# Replacements in a nanobody against a carrier domain-containing protein

The target was a carrier domain-containing protein from Rhodospirillales.

Target sequence: MSVPPAPRDLIATALECDPDSLSDESGLGSHPQWDSMGHMAVMLALEAHYGVAISDATIRAYASFPSIRELYASLAPPGPVADGG

Starting nanobody (numbered sequentially, not by an antibody scheme): QVQLVESGGGSVQAGGSLRLSCAASGSISNIEFMGWYRQAPGKQRELVAAILRRGKTYYADFVKGRFTISRDNAKNTVYLQMNSLKPEDTAVYYCKAVEFVDSPSLTLRNYWGQGTQVTVSS

All structures and outcomes here were predicted rather than measured, and real binding may differ.

## Candidate 1: glycine in place of Phe33, tyrosine in place of Phe100

In the binder, Phe33 of CDR1 rested against target Met40, Leu44 and Ile54, and Phe100 of CDR3 against target Ser36, Met40 and Ile59. Replacing both brought a large predicted loss, and no reliable complex emerged. Glycine probably left a hole over the hydrophobic patch, although this pair did not separate the two effects.

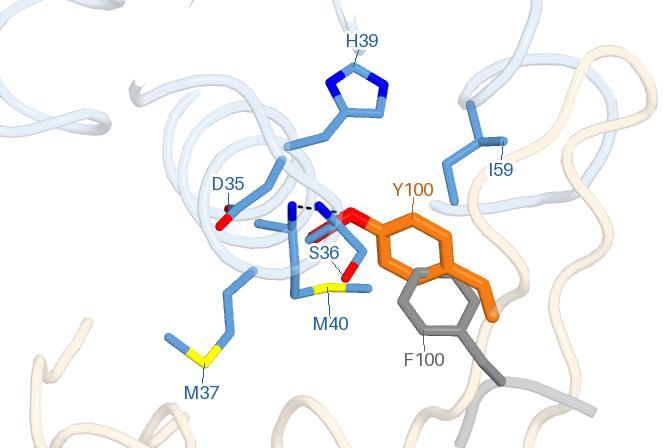
Tyrosine in place of Phe100 near target Ser36, Met40 and Ile59, with the old side chain gray, the new orange and target residues blue. Only one of the repeated predictions is pictured each time, with dashes for its possible hydrogen bonds; the text goes by what most predictions agree on, which may be fewer bonds.

## Candidate 2: leucine in place of Lys56, methionine in place of Leu108

Binder Lys56 (CDR2) formed a salt bridge with target Glu16 and hydrogen bonds to the backbone of target Thr13 and Ala14. Binder Leu108 (CDR3) lay against target Ile54, Ser55 and Ile59, its backbone hydrogen-bonded to target Asp56. Predicted binding was weaker with the replacements.

Leu56 only grazed the target. Met108 touched target Asp56 and Ile59 without the hydrogen bond, and binder Ser105 lost its bond to target Arg60. Losing polar anchors in both loops plausibly explained the decline.

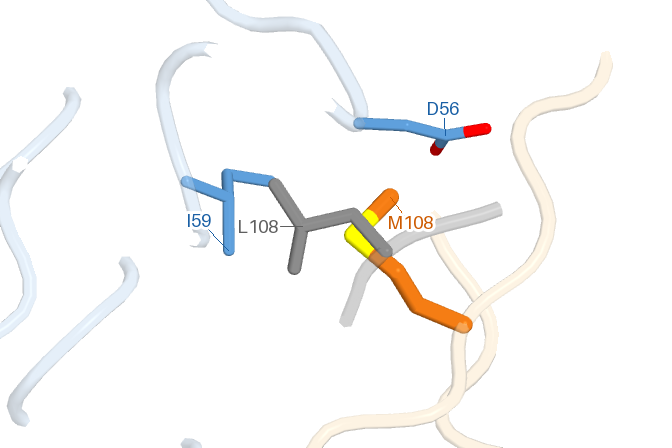
Methionine in place of Leu108 near target Asp56 and Ile59, with the old binder overlaid on the new pose.

## Candidate 3: alanine in place of both Tyr58 and Ser105

Binder Tyr58 (CDR2) covered target Ala41, Leu44 and Ala45, while the backbone of Ser105 (CDR3) hydrogen-bonded to target Arg60. Predicted affinity fell. Ala58 scarcely reached target Leu44, the Arg60 bond disappeared, and CDR3 packing shifted. Alanine was probably too small to cover the target helix from position 58, though either replacement could have contributed.

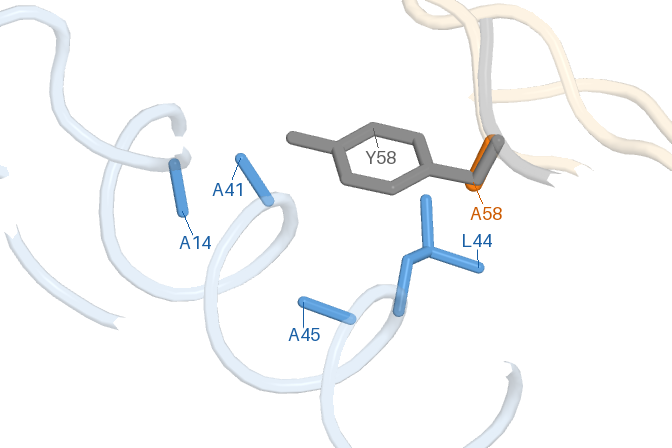
Alanine in place of Tyr58 beside target Ala41, Leu44 and Ala45.

## Candidate 4: glutamate in place of Leu108

Binder Leu108 sat among target Ile54, Ser55 and Ile59, with a backbone hydrogen bond to target Asp56. With glutamate there, the nanobody was expected to be a far weaker binder. It could not be placed reliably, likely because a negative charge suited neither the isoleucines nor the neighboring aspartate.

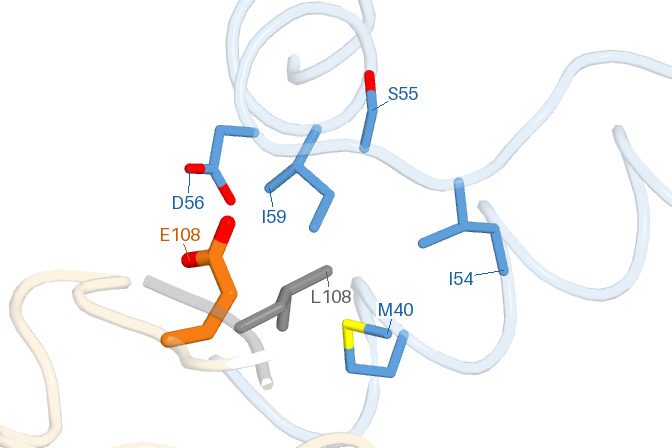
Glutamate in place of Leu108 near target Ile54, Asp56 and Ile59.

## Candidate 5: tyrosine in place of Leu52, methionine in place of Lys96

Binder Leu52 (CDR2) nestled against target Met40, Ala41 and Leu44, whereas Lys96 (CDR3) only brushed target Ile54. Predicted affinity fell sharply, leaving no dependable binding arrangement. Tyrosine may have been too bulky against the helix, but its effect could not be separated from the loss of the lysine.

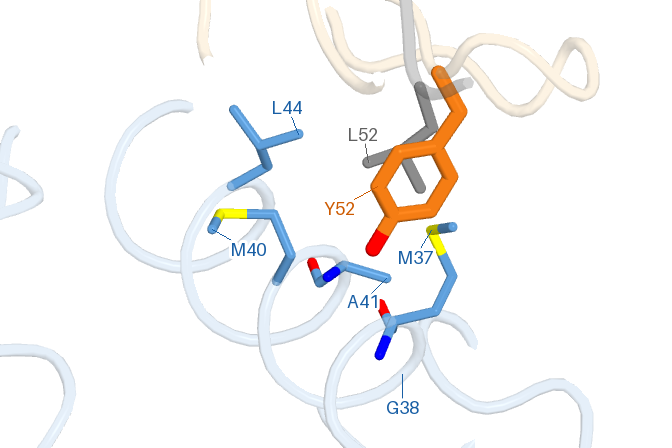
Tyrosine in place of Leu52, overlaid on the earlier pose near target Met40, Ala41 and Leu44.

## Candidate 6: leucine in place of Phe100

The ring of binder Phe100 contacted target Ser36, Met40 and Ile59. Predicted binding was about the same with leucine, which was not kept. Leu100 only skimmed target Ser36, and binder Leu52 lost target Met40, but binder Leu106 picked up target Ile59, perhaps compensating.

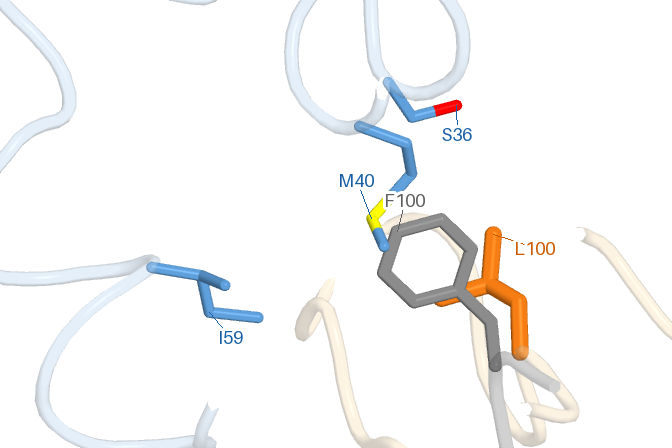
Leucine in place of Phe100 beside target Ser36, Met40 and Ile59.

## Candidate 7: isoleucine in place of Ser103, tyrosine in place of Leu106

In the binder's CDR3, Ser103 lightly touched target Ser36, and Leu106 leaned on target Leu28 and Arg60. Predicted affinity held level, so the starting design remained the running best. Ile103 stayed marginal, while Tyr106 kept the leucine's partners and added target Ile59. Position 106 apparently had room for a ring without needing one.

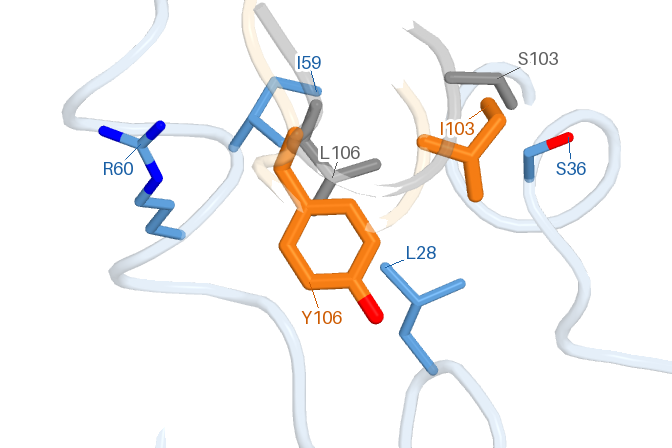
Isoleucine in place of Ser103 and tyrosine in place of Leu106, near target Leu28, Ser36, Ile59 and Arg60.

## Candidate 8: threonine in place of both Met34 and Ser105

Binder Met34 (CDR1) had no persistent target contact, and Ser105 hydrogen-bonded through its backbone to target Arg60. The pair gave a predicted gain and was carried forward. Thr34 made no steady contact either, Thr105 kept the bond, and binder Leu108 lost target Ile54. These contacts did not explain the improvement.

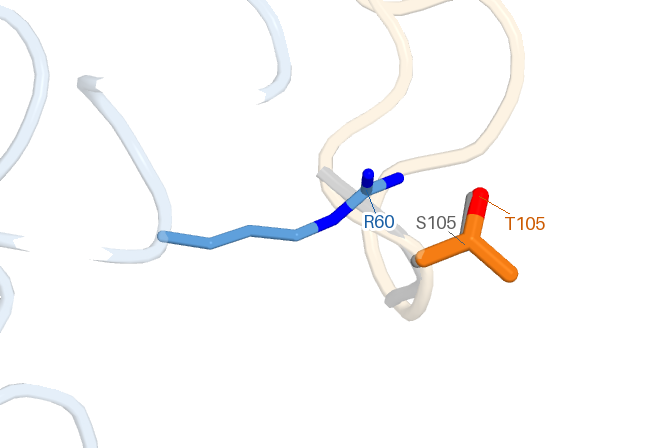
Threonine in place of Ser105 beside target Arg60.

## Candidate 9: isoleucine in place of Leu52

Binder Leu52 fitted against target Met40, Ala41 and Leu44. Its isomer was expected to make a weaker binder than the running best. Ile52 retained just a faint contact with target Leu44, and binder Leu106 came away from target Arg60. Branching nearer the backbone probably gave the wrong shape for this stretch of helix.

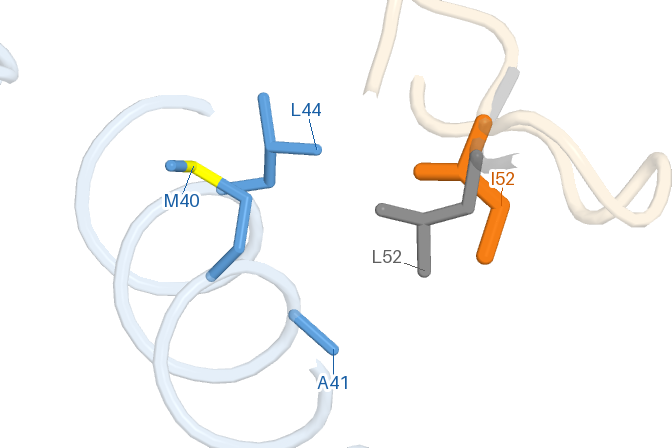
Isoleucine in place of Leu52 near target Met40, Ala41 and Leu44.

## Candidate 10: tyrosine in place of Phe100

Binder Phe100 still spanned target Ser36, Met40 and Ile59. Predicted affinity rose with tyrosine, and this candidate became the running best.

Tyr100 preserved the packing and added a hydrogen bond to the backbone of target Ser36, the likely benefit of its hydroxyl. Further hydrogen bonds joined binder Tyr58 to the backbone of target Ala41, and the backbone of binder Leu106 to target Arg60. In hindsight, glycine was the probable cause of the first candidate's loss.

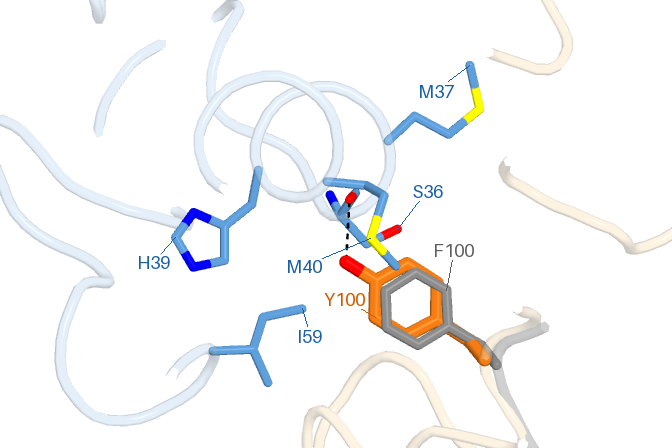
Tyrosine in place of Phe100 among target Ser36, His39, Met40 and Ile59.

## Candidate 11: serine in place of Asn110

Binder Asn110 (CDR3) had no lasting contact with the target. Predicted binding was essentially unchanged, and the replacement was dropped. Serine made no steady contact either, suggesting that this position lay outside the interface.

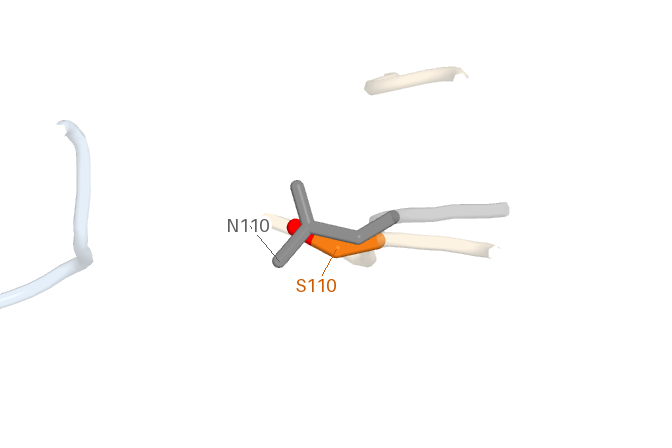
Serine in place of Asn110, with no target residue close enough to draw.

## Candidate 12: valine in place of Leu108

In the running best, Leu108 touched target Ser55 and Ile59 and made its backbone bond to target Asp56. Valine produced a predicted loss. It kept those contacts, but binder Tyr100 lost target Ile59, and binder Leu106 lost its hydrogen bond to target Arg60. The shorter side chain may have supported the surrounding loop less well.

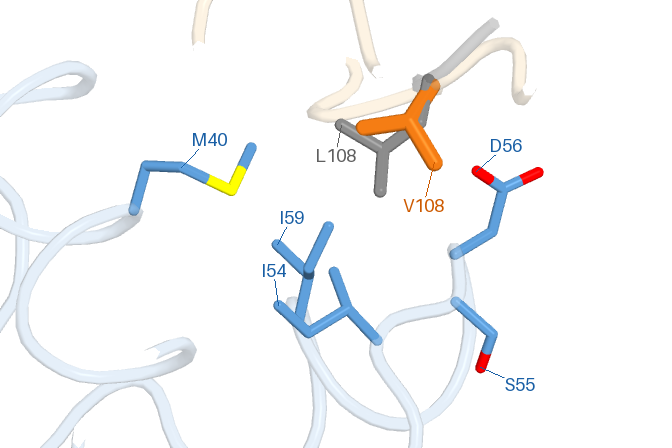
Valine in place of Leu108 near target Ser55, Asp56 and Ile59.

## Candidate 13: valine in place of Ala50, arginine in place of Val98

Binder Ala50 (CDR2) abutted target Leu44, and Val98 (CDR3) just reached target Met40. Predicted binding was much weaker, with no trustworthy complex to inspect. Both replacements added bulk near the hydrophobic center, and arginine added charge, so either might have disrupted the fit.

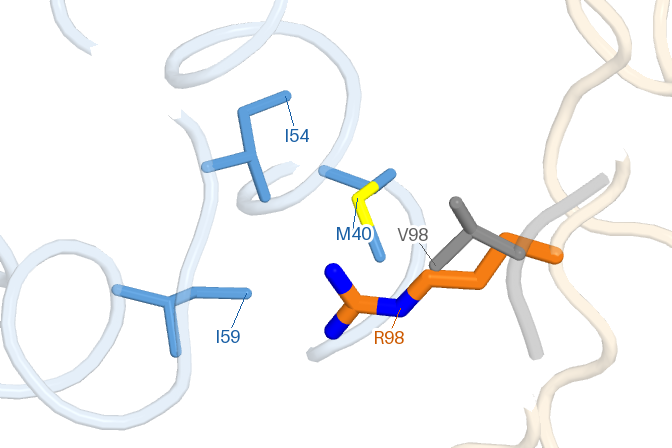
Arginine in place of Val98, overlaid on the earlier pose near target Met40, Ile54 and Ile59.

## Candidate 14: proline in place of Ser103

Binder Ser103 made only glancing contact with target Ser36. There was no clear predicted gain or loss, and the running best stood. Proline touched the same residue just as lightly. The loop seemed to tolerate its rigidity, although binder Leu106 lost its hydrogen bond to target Arg60.

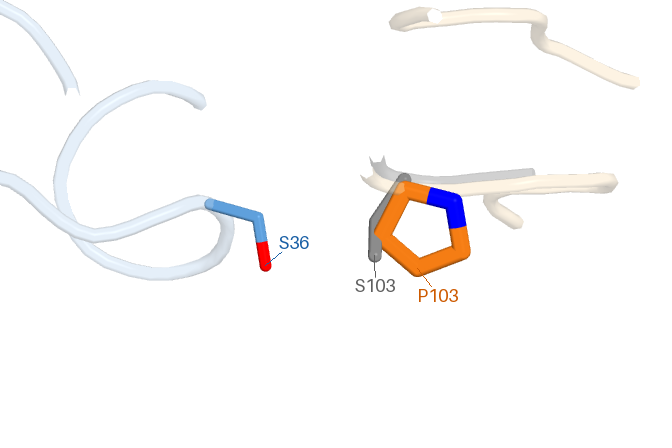
Proline in place of Ser103 beside target Ser36.

## Candidate 15: isoleucine in place of Phe33, phenylalanine in place of Val98

Binder Phe33 bridged target Met40, Leu44 and Ile54, while binder Val98 grazed that methionine. The predicted loss from this pair was large.

Ile33 kept target Met40 and Leu44, and Phe98 took over Ile54. Binder Leu108 gained target Met40, but binder Glu32, Tyr58 and Tyr100 each lost an interaction. Moving the ring to position 98 covered the same patch, yet probably unsettled the surrounding fit.

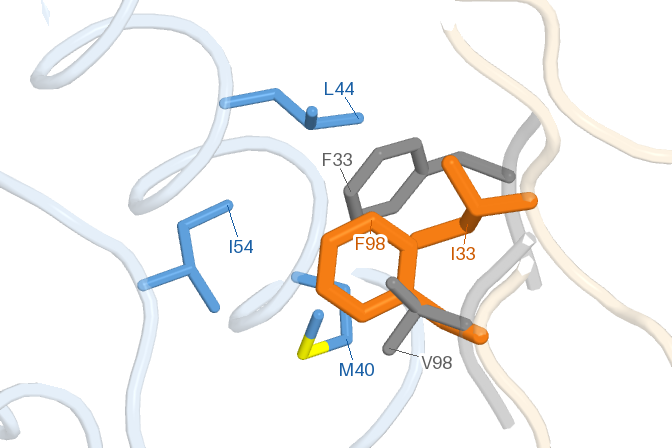
Isoleucine in place of Phe33 and phenylalanine in place of Val98, near target Met40, Leu44 and Ile54.

## Candidate 16: proline in place of Leu52, phenylalanine in place of Arg53

In the binder's CDR2, Leu52 engaged target Met40, Ala41 and Leu44, while Arg53 by now had no steady partner. Predicted affinity fell. Pro52 hardly reached target Leu44, Phe53 found no lasting contact, and hydrogen bonds to target Thr13 and Arg60 vanished. As with isoleucine, lost packing at position 52 was a likely cause.

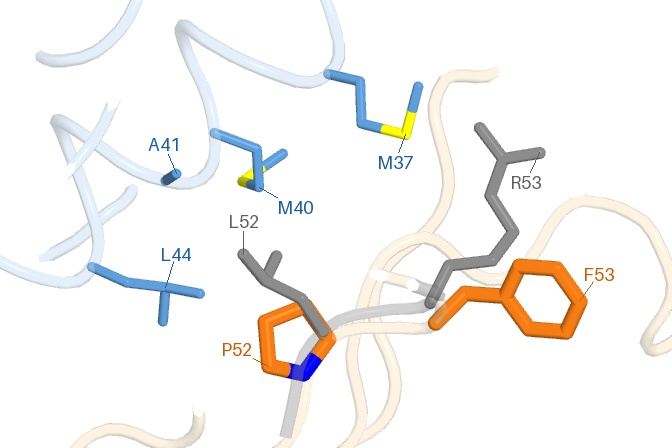
Proline in place of Leu52 and phenylalanine in place of Arg53, near target Met37, Met40, Ala41 and Leu44.

## Candidate 17: isoleucine in place of both Tyr58 and Ser103

Binder Tyr58 lay across target Ala41, Leu44 and Ala45 and hydrogen-bonded to the Ala41 backbone; binder Ser103 brushed target Ser36. This candidate was expected to be a stronger binder and became the running best.

Ile58 held target Ala41 and Leu44 without the hydrogen bond, Ile103 settled against target Ser36, and binder Lys56 gained packing with target Ala14. Improved nonpolar fit may have helped, though neither replacement could be credited alone.

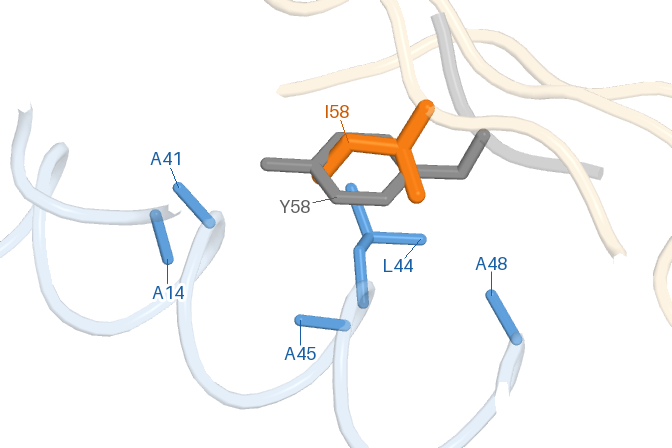
Isoleucine in place of Tyr58 near target Ala14, Ala41, Leu44 and Ala45.

## Candidate 18: leucine in place of Tyr100

Binder Tyr100 contacted target Ser36, Met40 and Ile59 and hydrogen-bonded to the Ser36 backbone. With leucine, predicted binding was weaker. Only a light touch on target Ser36 remained, and binder Phe33 lost target Met40. Leucine had earlier matched phenylalanine, so tyrosine's advantage probably lay in its hydroxyl.

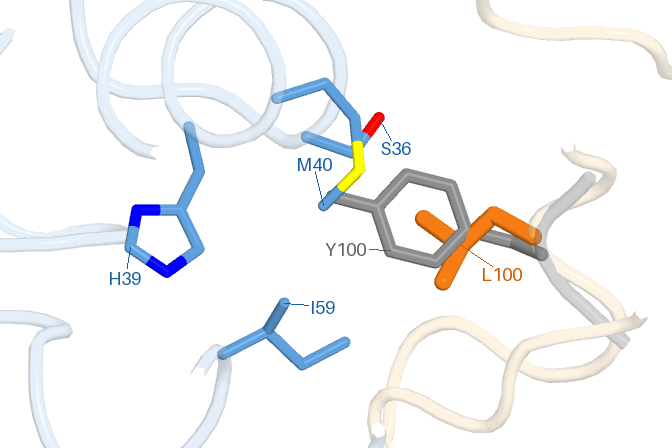
Leucine in place of Tyr100 beside target Ser36, Met40 and Ile59.

## The final design

Candidate 17 was the best overall, with far stronger predicted binding than the start. It carried threonine in place of Met34 and Ser105, tyrosine in place of Phe100, and isoleucine in place of Tyr58 and Ser103.

Final sequence: QVQLVESGGGSVQAGGSLRLSCAASGSISNIEFTGWYRQAPGKQRELVAAILRRGKTIYADFVKGRFTISRDNAKNTVYLQMNSLKPEDTAVYYCKAVEYVDIPTLTLRNYWGQGTQVTVSS

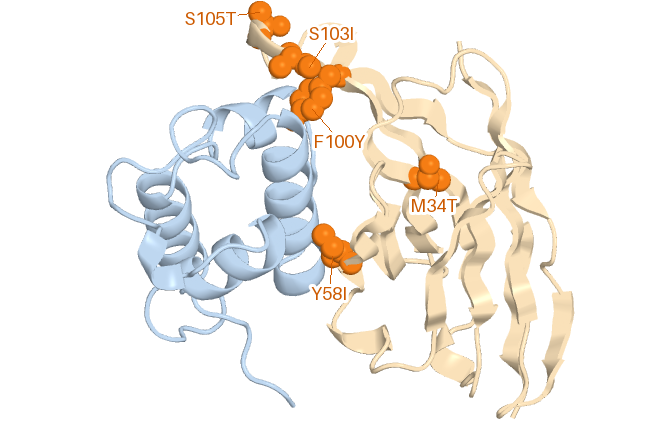
The final complex, with the target pale blue, the binder pale orange and side chains differing from the start as orange spheres.

## What this target wanted from a binder

The predictions favored closely fitted hydrophobic side chains over target Met40, Ala41, Leu44 and Ile54: the binder's Phe33, Leu52 and a substantial residue such as isoleucine at 58. Toward target Ser36 and Ile59, they favored tyrosine at 100, which both packed and hydrogen-bonded, and leucine at 108. Positions 103, 106 and 110 appeared more tolerant.

Polar contacts framed this center. Binder Lys56 paired with target Glu16, and the CDR3 backbone bonded to target Asp56 and Arg60. Binder Tyr37, Asp61 and Thr107 hydrogen-bonded to target Glu47, His49 and Arg60, respectively, but were never varied.

The predictions disfavored a negative charge or a shorter side chain at 108, and even a change of branching at 52. Paired replacements also suggested, less certainly, avoiding loss of the ring at 33 or the lysine at 56, and added bulk at 50, 52 or 98.